# Fitting a Three-Helix Face to a CRISPR-Associated Protein

Target, a CRISPR-associated protein from Clostridia: MRQAFLLFSHQLTKSQQDELENKFKVDKIIYLPSDLQSIWSNVPPELPSIKDYLEEIFCWLKEHSKPNDIVLVQGEFGAVFLTANFCIKEGLVPIYSTTRRDVAETILDDETIQTKRNFIHVRFREFEKWD

Starting binder, 80 residues: NEGELEGESSFQRFFRVSQLAQQKLEAVAEKGNEKLYYELSFALQKMPSFDASVYFAEEISQAKSEAELEEILKDAKENQ

Structure prediction before any mutation:
């Protein structure tokens, strides 16, 4: 039985859920509890260090995970780095979503150009360790 | 076209662009616009993928005015 924990600020799309189940052989998908989700999604930018701020999430992961479980890690850049390192140390498999950018342009009534961009999921990729 | 340096891995670009965006946002806060600083910081945290976060972080790093940053914020919110 392989679990996937979502440190992620969105709901999975059908395509993402299918990939976890079929390619990564995930049997159970677990979102953060709401209080931990709030911590993950709102990392204060003025903090000089975030280890203590994230500690409750790391404790929760340690309590509920097993070796080889998947962790989808997407959020604040420093939090992602720290969390990916934590996962590797604990024998968890940190992954992230890759996307393709689609760009559309619209000409507005005042002749200005409005650009809209969409990000389409391509694949989950594992965080790689240098050695 | 995506601002990627030749030979740079996705991980290297992630670090480079996030640091540049953070410097831009801190400069905005030092000039007194703390609202824009917090709104962009939180918007980046809520992107649907790394690629989206890196894209908007790069746009932030290249912005030449607070007006451009406000347009970036509007676009980022539309992509959450």
């Amino acid at each position: 039985m392989r679990q996937a924990f979502l440190l992620f600020s969105h709901q999975l799309t059908k395509s993402q859920q299918d990939e976890l189940e079929n390619k990564f052989k995930v049997d159970k998908i677990i979102y953060l509890p709401s209080d931990l989700q709030s911590i993950w999604s709102n990392v204060p930018p003025e903090l000089p260090s975030i280890k203590d701020y994230l500690e409750e999430i790391f404790c929760w992961l340690k309590e509920h995970s097993k070796p080889n479980d998947i962790v989808l890690v997407q959020g604040e850049f420093g939090a992602v780095f720290l969390t990916a390192n934590f996962c590797i140390k604990e024998g968890l498999v940190p992954i992230y979503s890759t996307t393709r950018r689609d760009v559309a342009e619209t000409i507005l009534d005042d002749e200005t150009i409005q650009t809209k961009r969409n990000f389409i999921h391509v694949r989950f990729r594992e965080f790689e360790k240098w050695d | 076209n995506e601002g990627e340096l030749e030979g740079e891995s996705s991980f290297q670009r992630f670090f480079r662009v996030s640091q540049l965006a953070q410097q831009k946002l801190e400069a905005v806060a030092e000039k007194g616009n703390e609202k824009l600083y917090y709104e962009l910081s939180f918007a980046l945290q809520k992107m649907p993928s790394f690629d989206a976060s890196v894209y908007f972080a790069e746009e932030i790093s290249q912005a030449k005015s607070e007006a451009e940053l406000e347009e970036i914020l509007k676009d980022a919110k539309e992509n959450q």

The target sequence may be one domain of a larger protein. Nobody has measured binding here: the structures and the outcomes below are all computed by a structure prediction model.

The site on the target mixes greasy and polar ground. Phe77, Val80 and Phe81 lie on a helix, with Phe127 in a loop nearby. Tyr96, Ser97, Thr99, Arg117, Phe119 and His121 line neighboring strands. Asn42, Val43, Pro45 and Glu46 form a loop at one edge, and Gln74 and Gly75 sit near the middle.

In the starting model, the binder's helix 1 faces Phe77 and Phe81, and helix 2 runs along the Asn42 to Glu46 loop. The loop after helix 2, together with helix 3, covers Gln74 and the strands, while helix 4 reaches Arg117. Each variant below is compared with the incumbent, the best design so far.

## Phe56 to Tyr

Is predicted binding to the target preserved in the Phe56 to Tyr variant? Yes, essentially preserved, and the incumbent stays. Phe56, on helix 3, packs against the target's Phe119, and Tyr56 does the same. Nearby, the backbone hydrogen bond to Gln74 passes from the binder's Ser49 to Pro48. Both side chains are aromatic, which probably explains the small effect; the added hydroxyl finds no partner on the target.

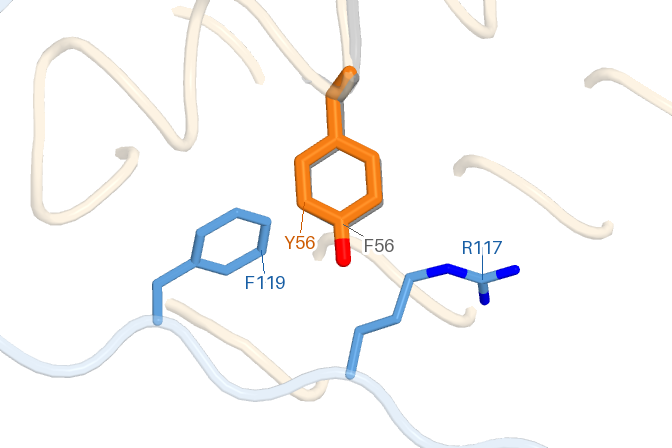
Phe56 to Tyr beside the target's Arg117 and Phe119, with the old side chain in gray, the new one in orange and target residues in blue. Here and below, any dashes link polar atoms that lie close in one sampled model; a bond that most other predictions lack is treated as absent in the text.

## Ser49 to Leu, Phe50 to Asp

I hope you don't mind my asking, but does pairing Ser49 to Leu with Phe50 to Asp reduce how well the binder is predicted to hold the target? Yes, the modelled hold is much reduced, so neither replacement is kept. In the incumbent, Ser49 sits in the loop before helix 3, hydrogen-bonds to Thr99 and packs on Ser97 and Thr99. Phe50 packs on Val80, Tyr96 and Phe127. Both also make backbone hydrogen bonds to Gln74. The variant has no reliable placement, so its contacts can't be read. A negative charge is likely a poor substitute for an aromatic ring in Phe50's greasy surroundings, though the two effects aren't separated.

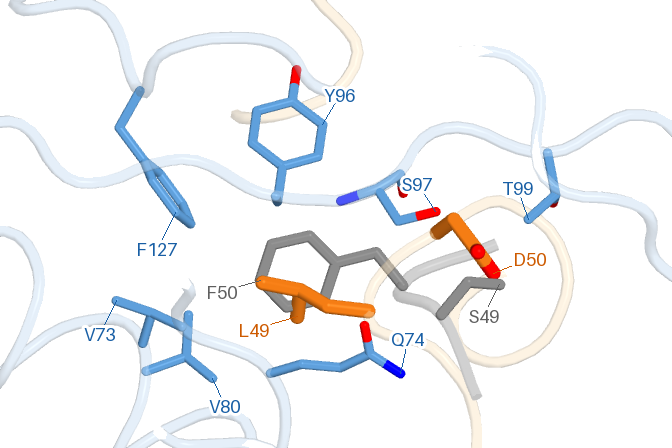
Ser49 to Leu and Phe50 to Asp, with target residues including Gln74, Val80, Tyr96, Thr99 and Phe127.

## Tyr38 to Asn, Ser49 to Gly, Glu78 to Met

Are Tyr38 to Asn, Ser49 to Gly and Glu78 to Met likely to make the binder stickier toward the target? No, it is predicted to be less sticky, and the incumbent stands. Tyr38, on helix 2, packs on Pro45 and Glu46 and hydrogen-bonds to Glu46. Ser49 has the Thr99 and Gln74 contacts described above, while Glu78, on helix 4, has no steady contact to lose. The new interface is not modelled with confidence. Asn and Gly both offer less side chain for packing, a plausible cost that can't be divided among the three replacements.

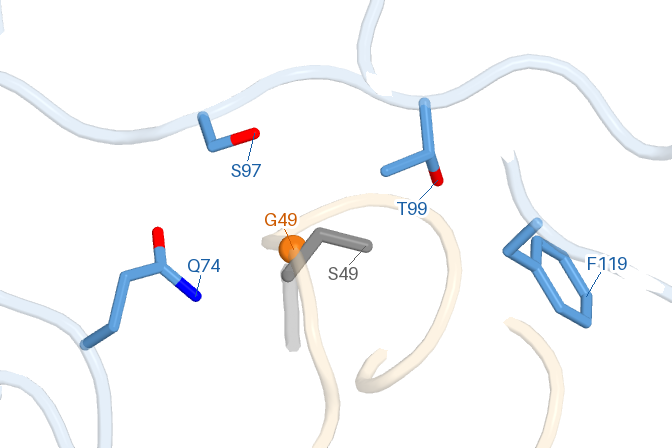
Ser49 to Gly, near the target's Gln74, Ser97, Thr99 and Phe119.

## Tyr37 to Phe, Asn79 to Leu

Does combining Tyr37 to Phe with Asn79 to Leu improve predicted binding to the target? No, it's roughly neutral, and neither is adopted. On helix 2, Phe37 packs on Pro45 just as Tyr37 does. On helix 4, Asn79 hydrogen-bonds to the backbone of Arg117 and packs on Phe119; Leu79 keeps only the packing. The surviving nonpolar contacts may offset the lost hydrogen bond, but the pair doesn't show how each replacement fares alone.

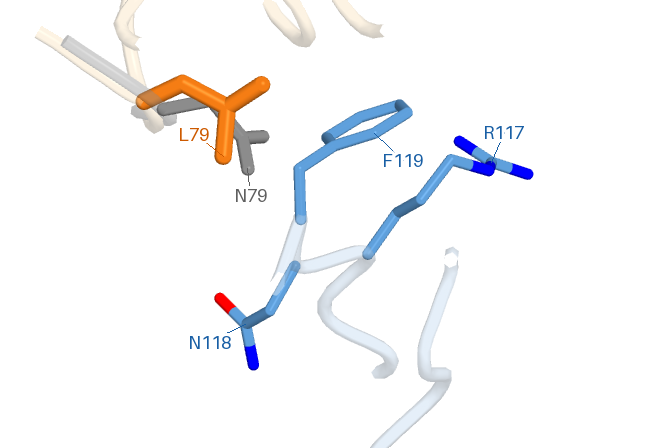
Asn79 to Leu, alongside the target's Arg117, Asn118 and Phe119.

## Ser53 to Met

Any predicted binding benefit from Ser53 to Met? No benefit, no harm, so Ser53 remains. This helix 3 residue hydrogen-bonds to Gln74 and packs on Phe77. Met53 only grazes Gln74 and Gly75. Contacts also vanish elsewhere: Phe11 leaves Phe127, Ser18 leaves Phe77, and Ser49 loses its backbone hydrogen bond to Gln74. With so much given up, a weaker result might be expected; the contacts don't explain why the prediction holds level.

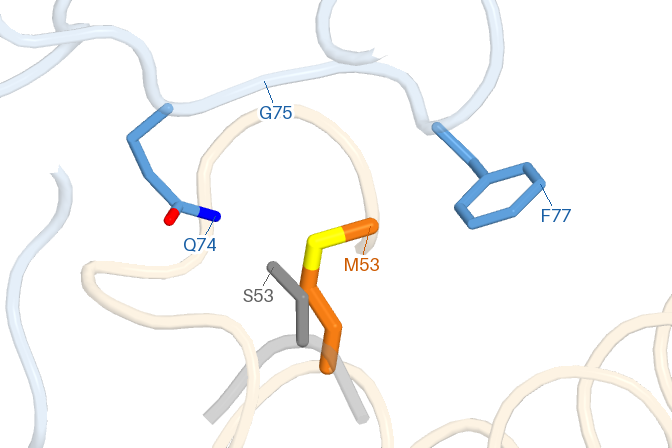
Ser53 to Met, with the target's Gln74, Gly75 and Phe77.

## Asp51 to Met, Asn79 to Tyr, Gln80 to Asp

Would Asp51 to Met, Asn79 to Tyr and Gln80 to Asp together make the binder better? Probably not; it is predicted to be worse, and all three are dropped. Asp51, on helix 3, packs on Thr99 and hydrogen-bonds to both its side chain and its backbone. Asn79 holds the Arg117 backbone and packs on Phe119, while Gln80, at the chain's end, only brushes His10. The variant's contacts can't be placed with confidence. Met's nonpolar side chain is a poor stand-in for Asp's hydrogen bonds, which may contribute, but no replacement is isolated.

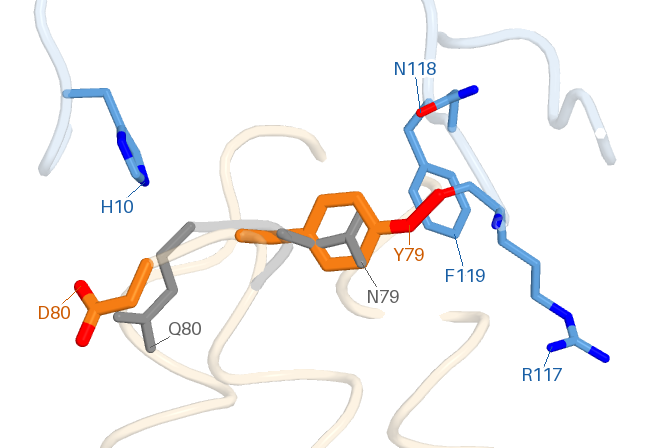
Asn79 to Tyr and Gln80 to Asp, with the target's His10, Arg117, Asn118 and Phe119.

## Ser49 to Tyr

Is predicted binding to the target preserved in the Ser49 to Tyr variant? Preserved and improved: Tyr49 is carried forward in a new incumbent. Ser49 touches Ser97 and Thr99 and hydrogen-bonds to Thr99. Tyr49 gives up that side-chain bond but keeps the backbone one to Gln74, and its packing now extends to Phe119 and His121. Elsewhere, Lys46 gains a hydrogen bond to the backbone of Ser41 and Met47 a backbone one to Gln74, while Phe50 loses Val80 and Phe127. The larger aromatic surface is the likely source of the gain.

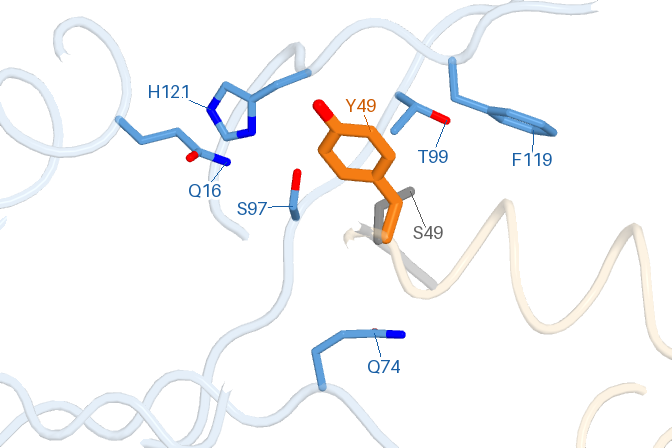
Ser49 to Tyr, with target residues including Gln74, Ser97, Thr99, Phe119 and His121.

## Met47 to Leu, Asp75 to Glu

I hope you don't mind my asking, but do Met47 to Leu and Asp75 to Glu reduce the binder's predicted hold on the target? No, the modelled hold is unaffected, and the incumbent keeps Met47 and Asp75. Met47, in the loop after helix 2, meets Gln74 through a backbone hydrogen bond, and Leu47 retains it. Asp75, on helix 4, has no steady contact in this incumbent; Glu75 merely grazes Arg117. Both replacements are conservative, one nonpolar for nonpolar and the other acid for acid, which fits the level result.

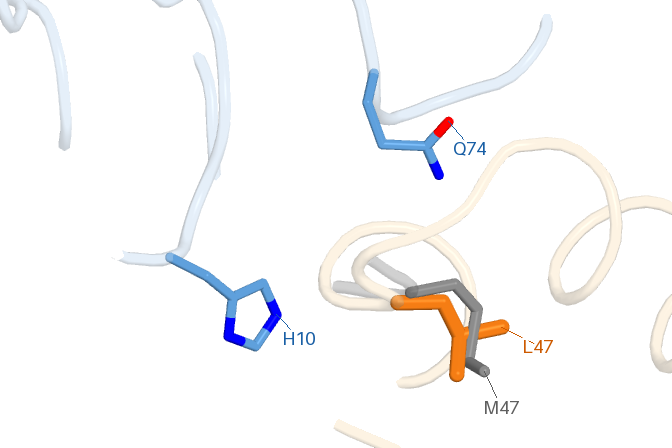
Met47 to Leu, near the target's His10 and Gln74.

## Tyr38 to Phe, Pro48 to Asn

Are Tyr38 to Phe and Pro48 to Asn likely to make the binder stickier? No, the prediction is for less stickiness, and neither is retained. Phe38 still packs on Pro45 but loses Tyr38's hydrogen bond to Glu46. In the loop, Asn48 keeps Pro48's contact with His10 and adds Phe8. The missing hydroxyl is a reasonable suspect, since Phe cannot replace that hydrogen bond, but Asn48 could also carry a cost that the contacts don't show.

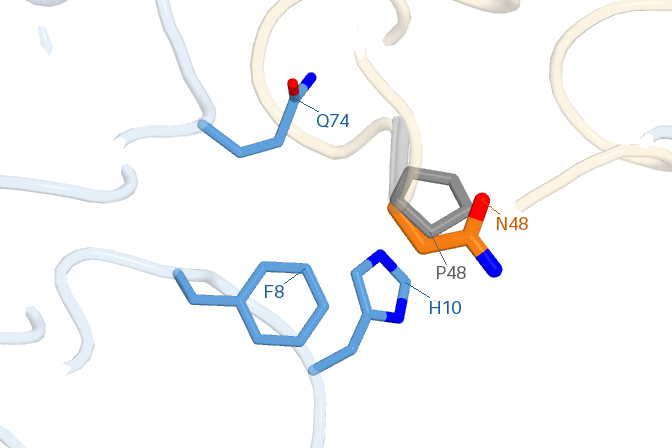
Pro48 to Asn, with the target's Phe8, His10 and Gln74.

## Phe14 to Leu, Tyr38 to Trp, Ser53 to Arg

Does the set Phe14 to Leu, Tyr38 to Trp and Ser53 to Arg improve predicted binding? No, it makes it far worse, and the incumbent is unchanged. Phe14, on helix 1, packs on Phe77. Tyr38 packs on Pro45 and bonds to Glu46, and Ser53 touches both Gln74 and Phe77. No trustworthy arrangement of the new side chains emerges. The long, charged Arg53 may be hard to accommodate where a small Ser sat beside Phe77, but the other two replacements could share the blame.

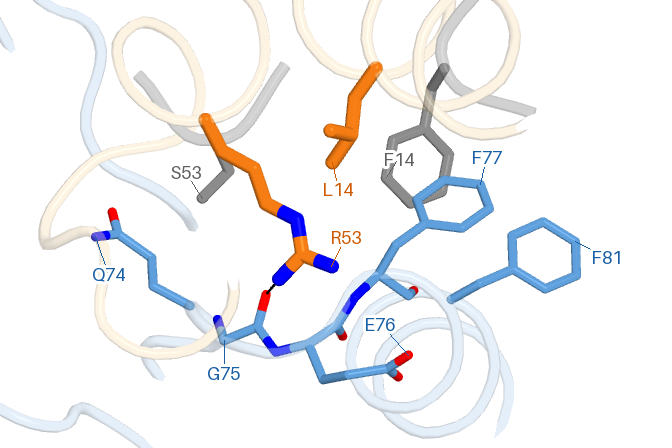
Ser53 to Arg and Phe14 to Leu, with target residues including Gln74, Gly75, Phe77 and Phe81.

## Phe11 to Met, Ser53 to Gln

Any predicted binding benefit from Phe11 to Met with Ser53 to Gln? Yes, a predicted benefit, and both join Tyr49 in the new incumbent. On helix 1, Phe11 packs on Phe81, whereas Met11 packs on Phe127. On helix 3, Gln53 trades Ser53's packing on Phe77 for a second hydrogen bond, to the Gly75 backbone, while keeping the one to Gln74. Gln45, Lys46 and Asp51 each gain packing; Lys46 and Tyr49 each lose a hydrogen bond, and Asn79 leaves Phe119. Gln's longer polar side chain plausibly helps, but Met11 arrives with it, so the credit stays shared.

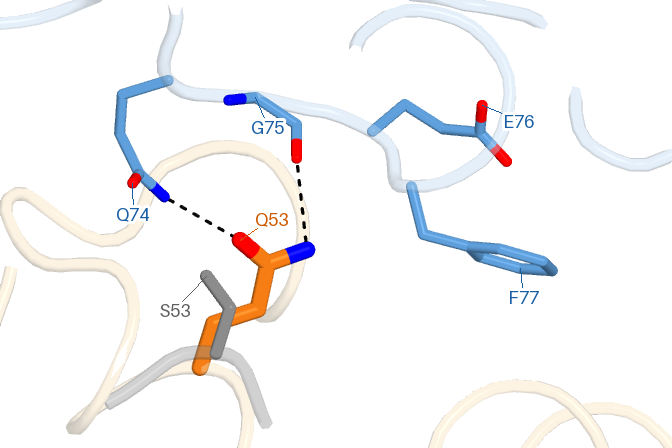
Ser53 to Gln, with the target's Gln74, Gly75, Glu76 and Phe77.

## Phe42 to Asn, Ala52 to Gly, Asn79 to Gln

Would Phe42 to Asn, Ala52 to Gly and Asn79 to Gln make the binder better? Probably not; it is predicted to be worse, and none is kept. Phe42, on helix 2, packs on the target's Asn42 and Pro45, but the binder's new Asn42 only skims Ser41 and Asn42. Gly52 likewise loosens Ala52's packing on Phe119. Gln79 does gain a hydrogen bond to the Arg117 backbone, which evidently isn't enough. Swapping a large nonpolar ring for a small polar group is the likeliest cost, though not an isolated one.

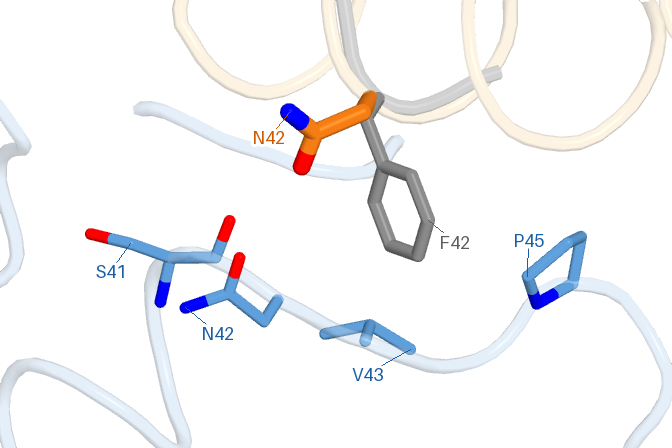
Phe42 to Asn, with the target's Ser41, Asn42, Val43 and Pro45.

## Gln45 to Leu, Phe50 to Leu, Asp51 to His

Is predicted binding preserved in the Gln45 to Leu, Phe50 to Leu, Asp51 to His variant? No, it's greatly reduced, and the incumbent remains. Gln45, on helix 2, hydrogen-bonds to the Val43 backbone and packs on Asn42, Val43 and Glu76. Phe50 packs on Tyr96 and has a backbone bond to Gln74, while Asp51 grips Thr99 and packs on Phe119. The replaced interface has no dependable pose. Leu45 cannot make Gln45's side-chain hydrogen bond, one probable loss among three changes that can't be ranked.

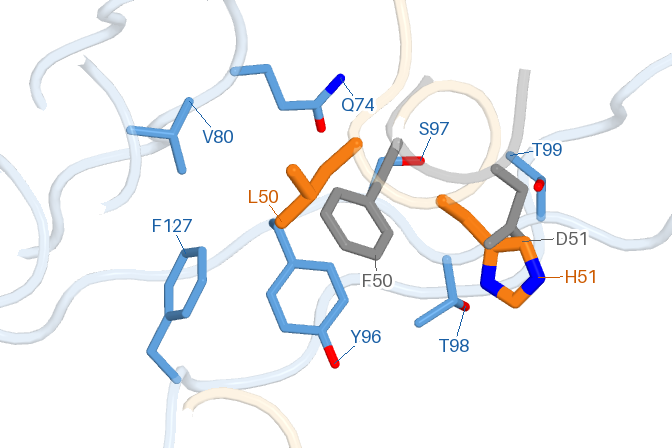
Phe50 to Leu and Asp51 to His, with target residues including Gln74, Val80, Tyr96, Thr99 and Phe127.

## Tyr38 to Phe, Gln45 to His, Phe50 to Glu

I hope you don't mind my asking, but do Tyr38 to Phe, Gln45 to His and Phe50 to Glu reduce the binder's predicted hold? Yes, the modelled hold is reduced, and all three are set aside. Phe38 keeps its packing but not the bond to Glu46. His45 keeps only Glu76, losing Asn42 and Val43. Glu50 retains the backbone bond to Gln74 and still touches Tyr96. The binder's Ser10 gains a bond to Tyr96, while Lys46 and Asp51 lose contacts. The lost polar contacts of Tyr38 and Gln45 fit the decline, though Glu50's charge may add to it.

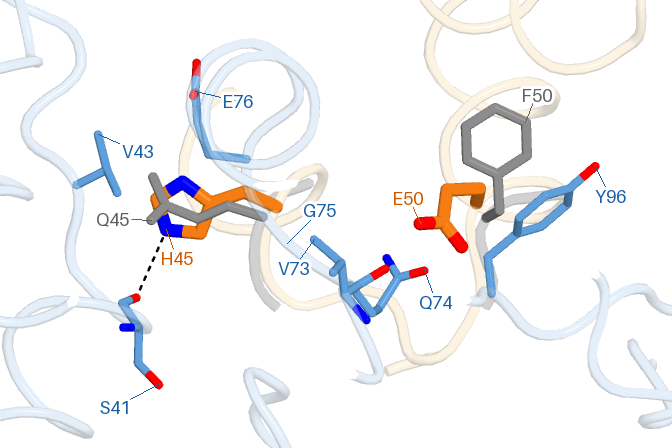
Phe50 to Glu and Gln45 to His, with target residues including Val43, Gln74, Glu76 and Tyr96.

## Gln53 to Arg, Gln80 to Lys

Are Gln53 to Arg and Gln80 to Lys likely to make the binder stickier? No, far less sticky by prediction, so Gln53 and Gln80 stay. Gln53 hydrogen-bonds to Gln74 and to the Gly75 backbone; Gln80 only brushes His10. The variant's interface cannot be modelled confidently. Since Gln80 has little contact to lose, the charge and bulk of Arg53 are the likelier problem, but Lys80 is not ruled out.

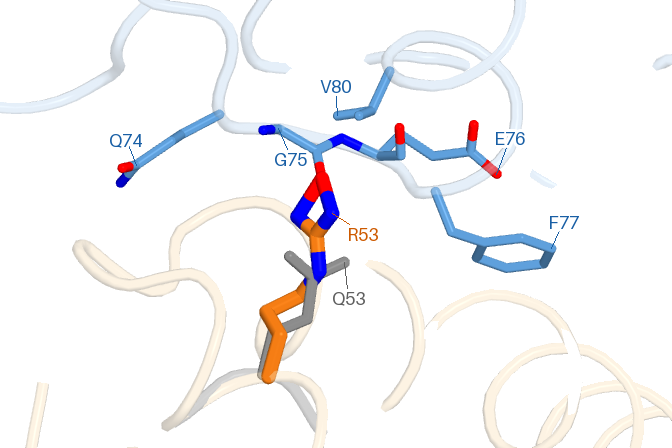
Gln53 to Arg, with the target's Gln74, Gly75, Glu76, Phe77 and Val80.

## Ser18 to Asn, Gln19 to Met, Tyr49 to Phe

Does the trio Ser18 to Asn, Gln19 to Met and Tyr49 to Phe improve predicted binding? Yes, and all three are carried into a new incumbent that also keeps Met11 and Gln53. On helix 1, Asn18 packs on Phe77 as Ser18 does, and Met19 grazes Phe77 as Gln19 does. In the loop, Phe49 covers the same Ser97, Thr99, Phe119 and His121 as Tyr49. The contact pattern therefore doesn't explain the gain. Tyr49's hydroxyl has no hydrogen bond to the target to lose, so Phe may suit this spot at least as well, but the trio doesn't isolate it.

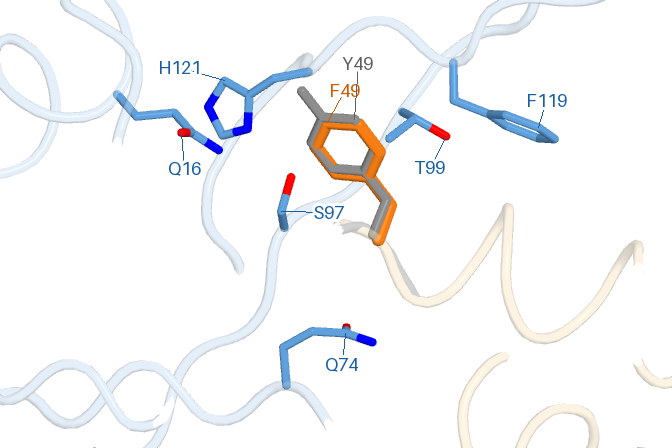
Tyr49 to Phe, with target residues including Gln74, Ser97, Thr99, Phe119 and His121.

## Phe42 to Asn, Met47 to Asp

Any predicted binding benefit from Phe42 to Asn with Met47 to Asp? None. It's a severe liability by prediction, and the incumbent holds. Asn42 again merely skims the target's Ser41 and Asn42 where Phe42 packs on Asn42 and Pro45. Asp47 loses the backbone bond to Gln74 and only brushes His10. Pro48 picks up a backbone bond to Gln74, but Tyr38 loses Glu46, and Phe50 and Gln53 lose Gln74. Removing Phe42's nonpolar bulk probably hurts, with Asp47 an inseparable partner.

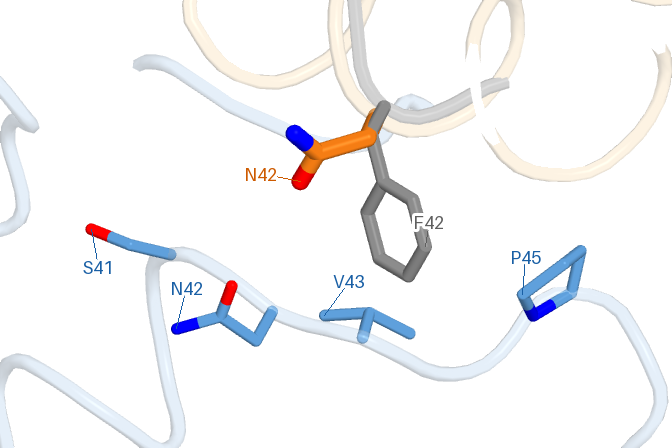
Phe42 to Asn, again with the target's Ser41, Asn42, Val43 and Pro45.

## Gln12 to Met, Asn18 to Ser, Pro48 to Asn

Would Gln12 to Met, Asn18 to Ser and Pro48 to Asn make the binder better? Probably not; it is predicted to be worse, and none is taken up. Residue 12, on helix 1, has no steady contact before or after. Ser18 packs on Phe77, as Asn18 does. Asn48 even adds Phe8 and a backbone hydrogen bond to His10. The contacts, then, don't account for the decline. One possibility is that Pro48's rigidity helps hold the loop in shape, but that is only an inference.

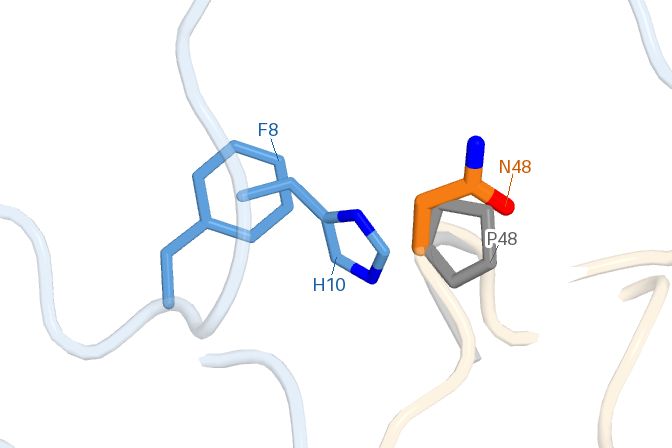
Pro48 to Asn, with the target's Phe8 and His10.

## Phe14 to Ile, Asn18 to Tyr, Asp51 to Glu

Is predicted binding preserved in the Phe14 to Ile, Asn18 to Tyr, Asp51 to Glu variant? No, it's sharply reduced, and the incumbent stands. Ile14 keeps Phe77 but loses Val80. Tyr18 still packs on Phe77. Glu51 keeps both hydrogen bonds to Thr99 but not the packing on Phe119. Met11 also leaves Tyr96, and Gln22 leaves Phe77. Ile lacks Phe's aromatic ring and covers less of the greasy patch, a likely contributor, though the three replacements remain entangled.

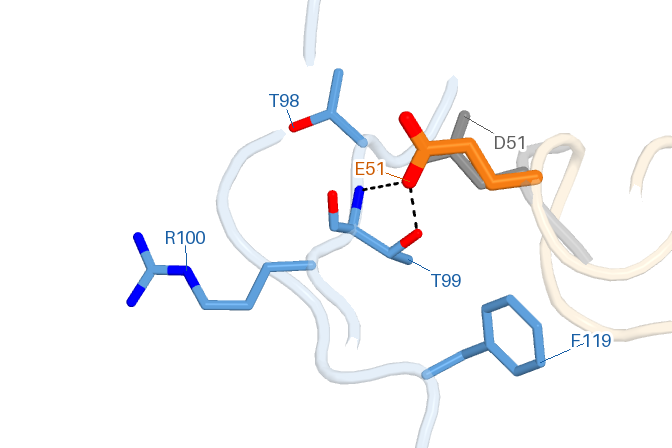
Asp51 to Glu, with the target's Thr98, Thr99, Arg100 and Phe119.

## The overall best

The best design is the incumbent carrying Met11, Asn18, Met19, Phe49 and Gln53. Its interface is modelled with confidence, and it is predicted to be far better than the starting binder.

Final binder: NEGELEGESSMQRFFRVNMLAQQKLEAVAEKGNEKLYYELSFALQKMPFFDAQVYFAEEISQAKSEAELEEILKDAKENQ

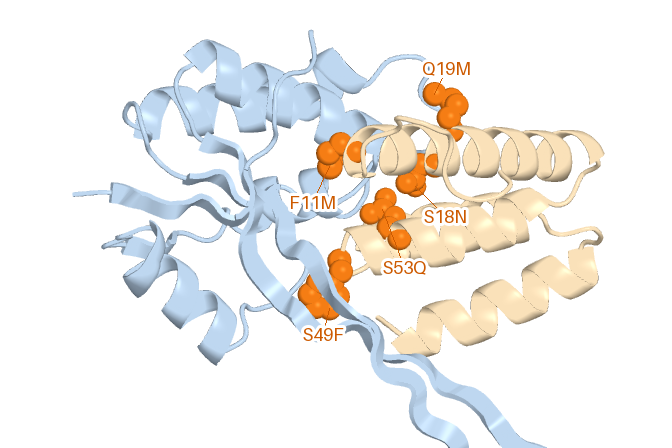
The whole final complex, with the target in pale blue, the binder in pale orange and the side chains that differ from the start as orange spheres.

## What this target wants from a binder

The clearest lesson is at position 49, where Ser to Tyr was tried alone. The predictions favor a large aromatic side chain there, spread over Ser97, Thr99, Phe119 and His121. Phe also belongs to the best design, though its edge over Tyr isn't isolated.

Greasy side chains also appear to suit positions 14, 42 and 50, facing Phe77 and Val80, Pro45, and Tyr96 with Phe127 respectively. Every replacement tried for these Phe residues sits in a losing variant, always with company. Position 56 accepts either Phe or Tyr against Phe119.

Polar side chains matter where they meet specific partners. The predictions favor keeping Tyr38 for Glu46, Gln45 for the Val43 backbone and Asp51 for Thr99, though no variant tests any of them alone. At position 53, Gln reaches both Gln74 and Gly75 and features in a winning pair. Met alone is neutral compared with Ser, while Arg appears only in variants that fare far worse.

The loop deserves restraint: Pro48 to Asn accompanies a decline both times, even as it adds contacts. Positions 37, 47 and 75 tolerate close relatives of their original residues, and position 79 remains unresolved.

In short, the predictions favor broad aromatic cover over the greasy patches, with uncharged or acidic polar groups placed where they have a partner. They advise against Arg at position 53, acidic groups at position 50, and trusting a longer list of contacts as proof of a better design.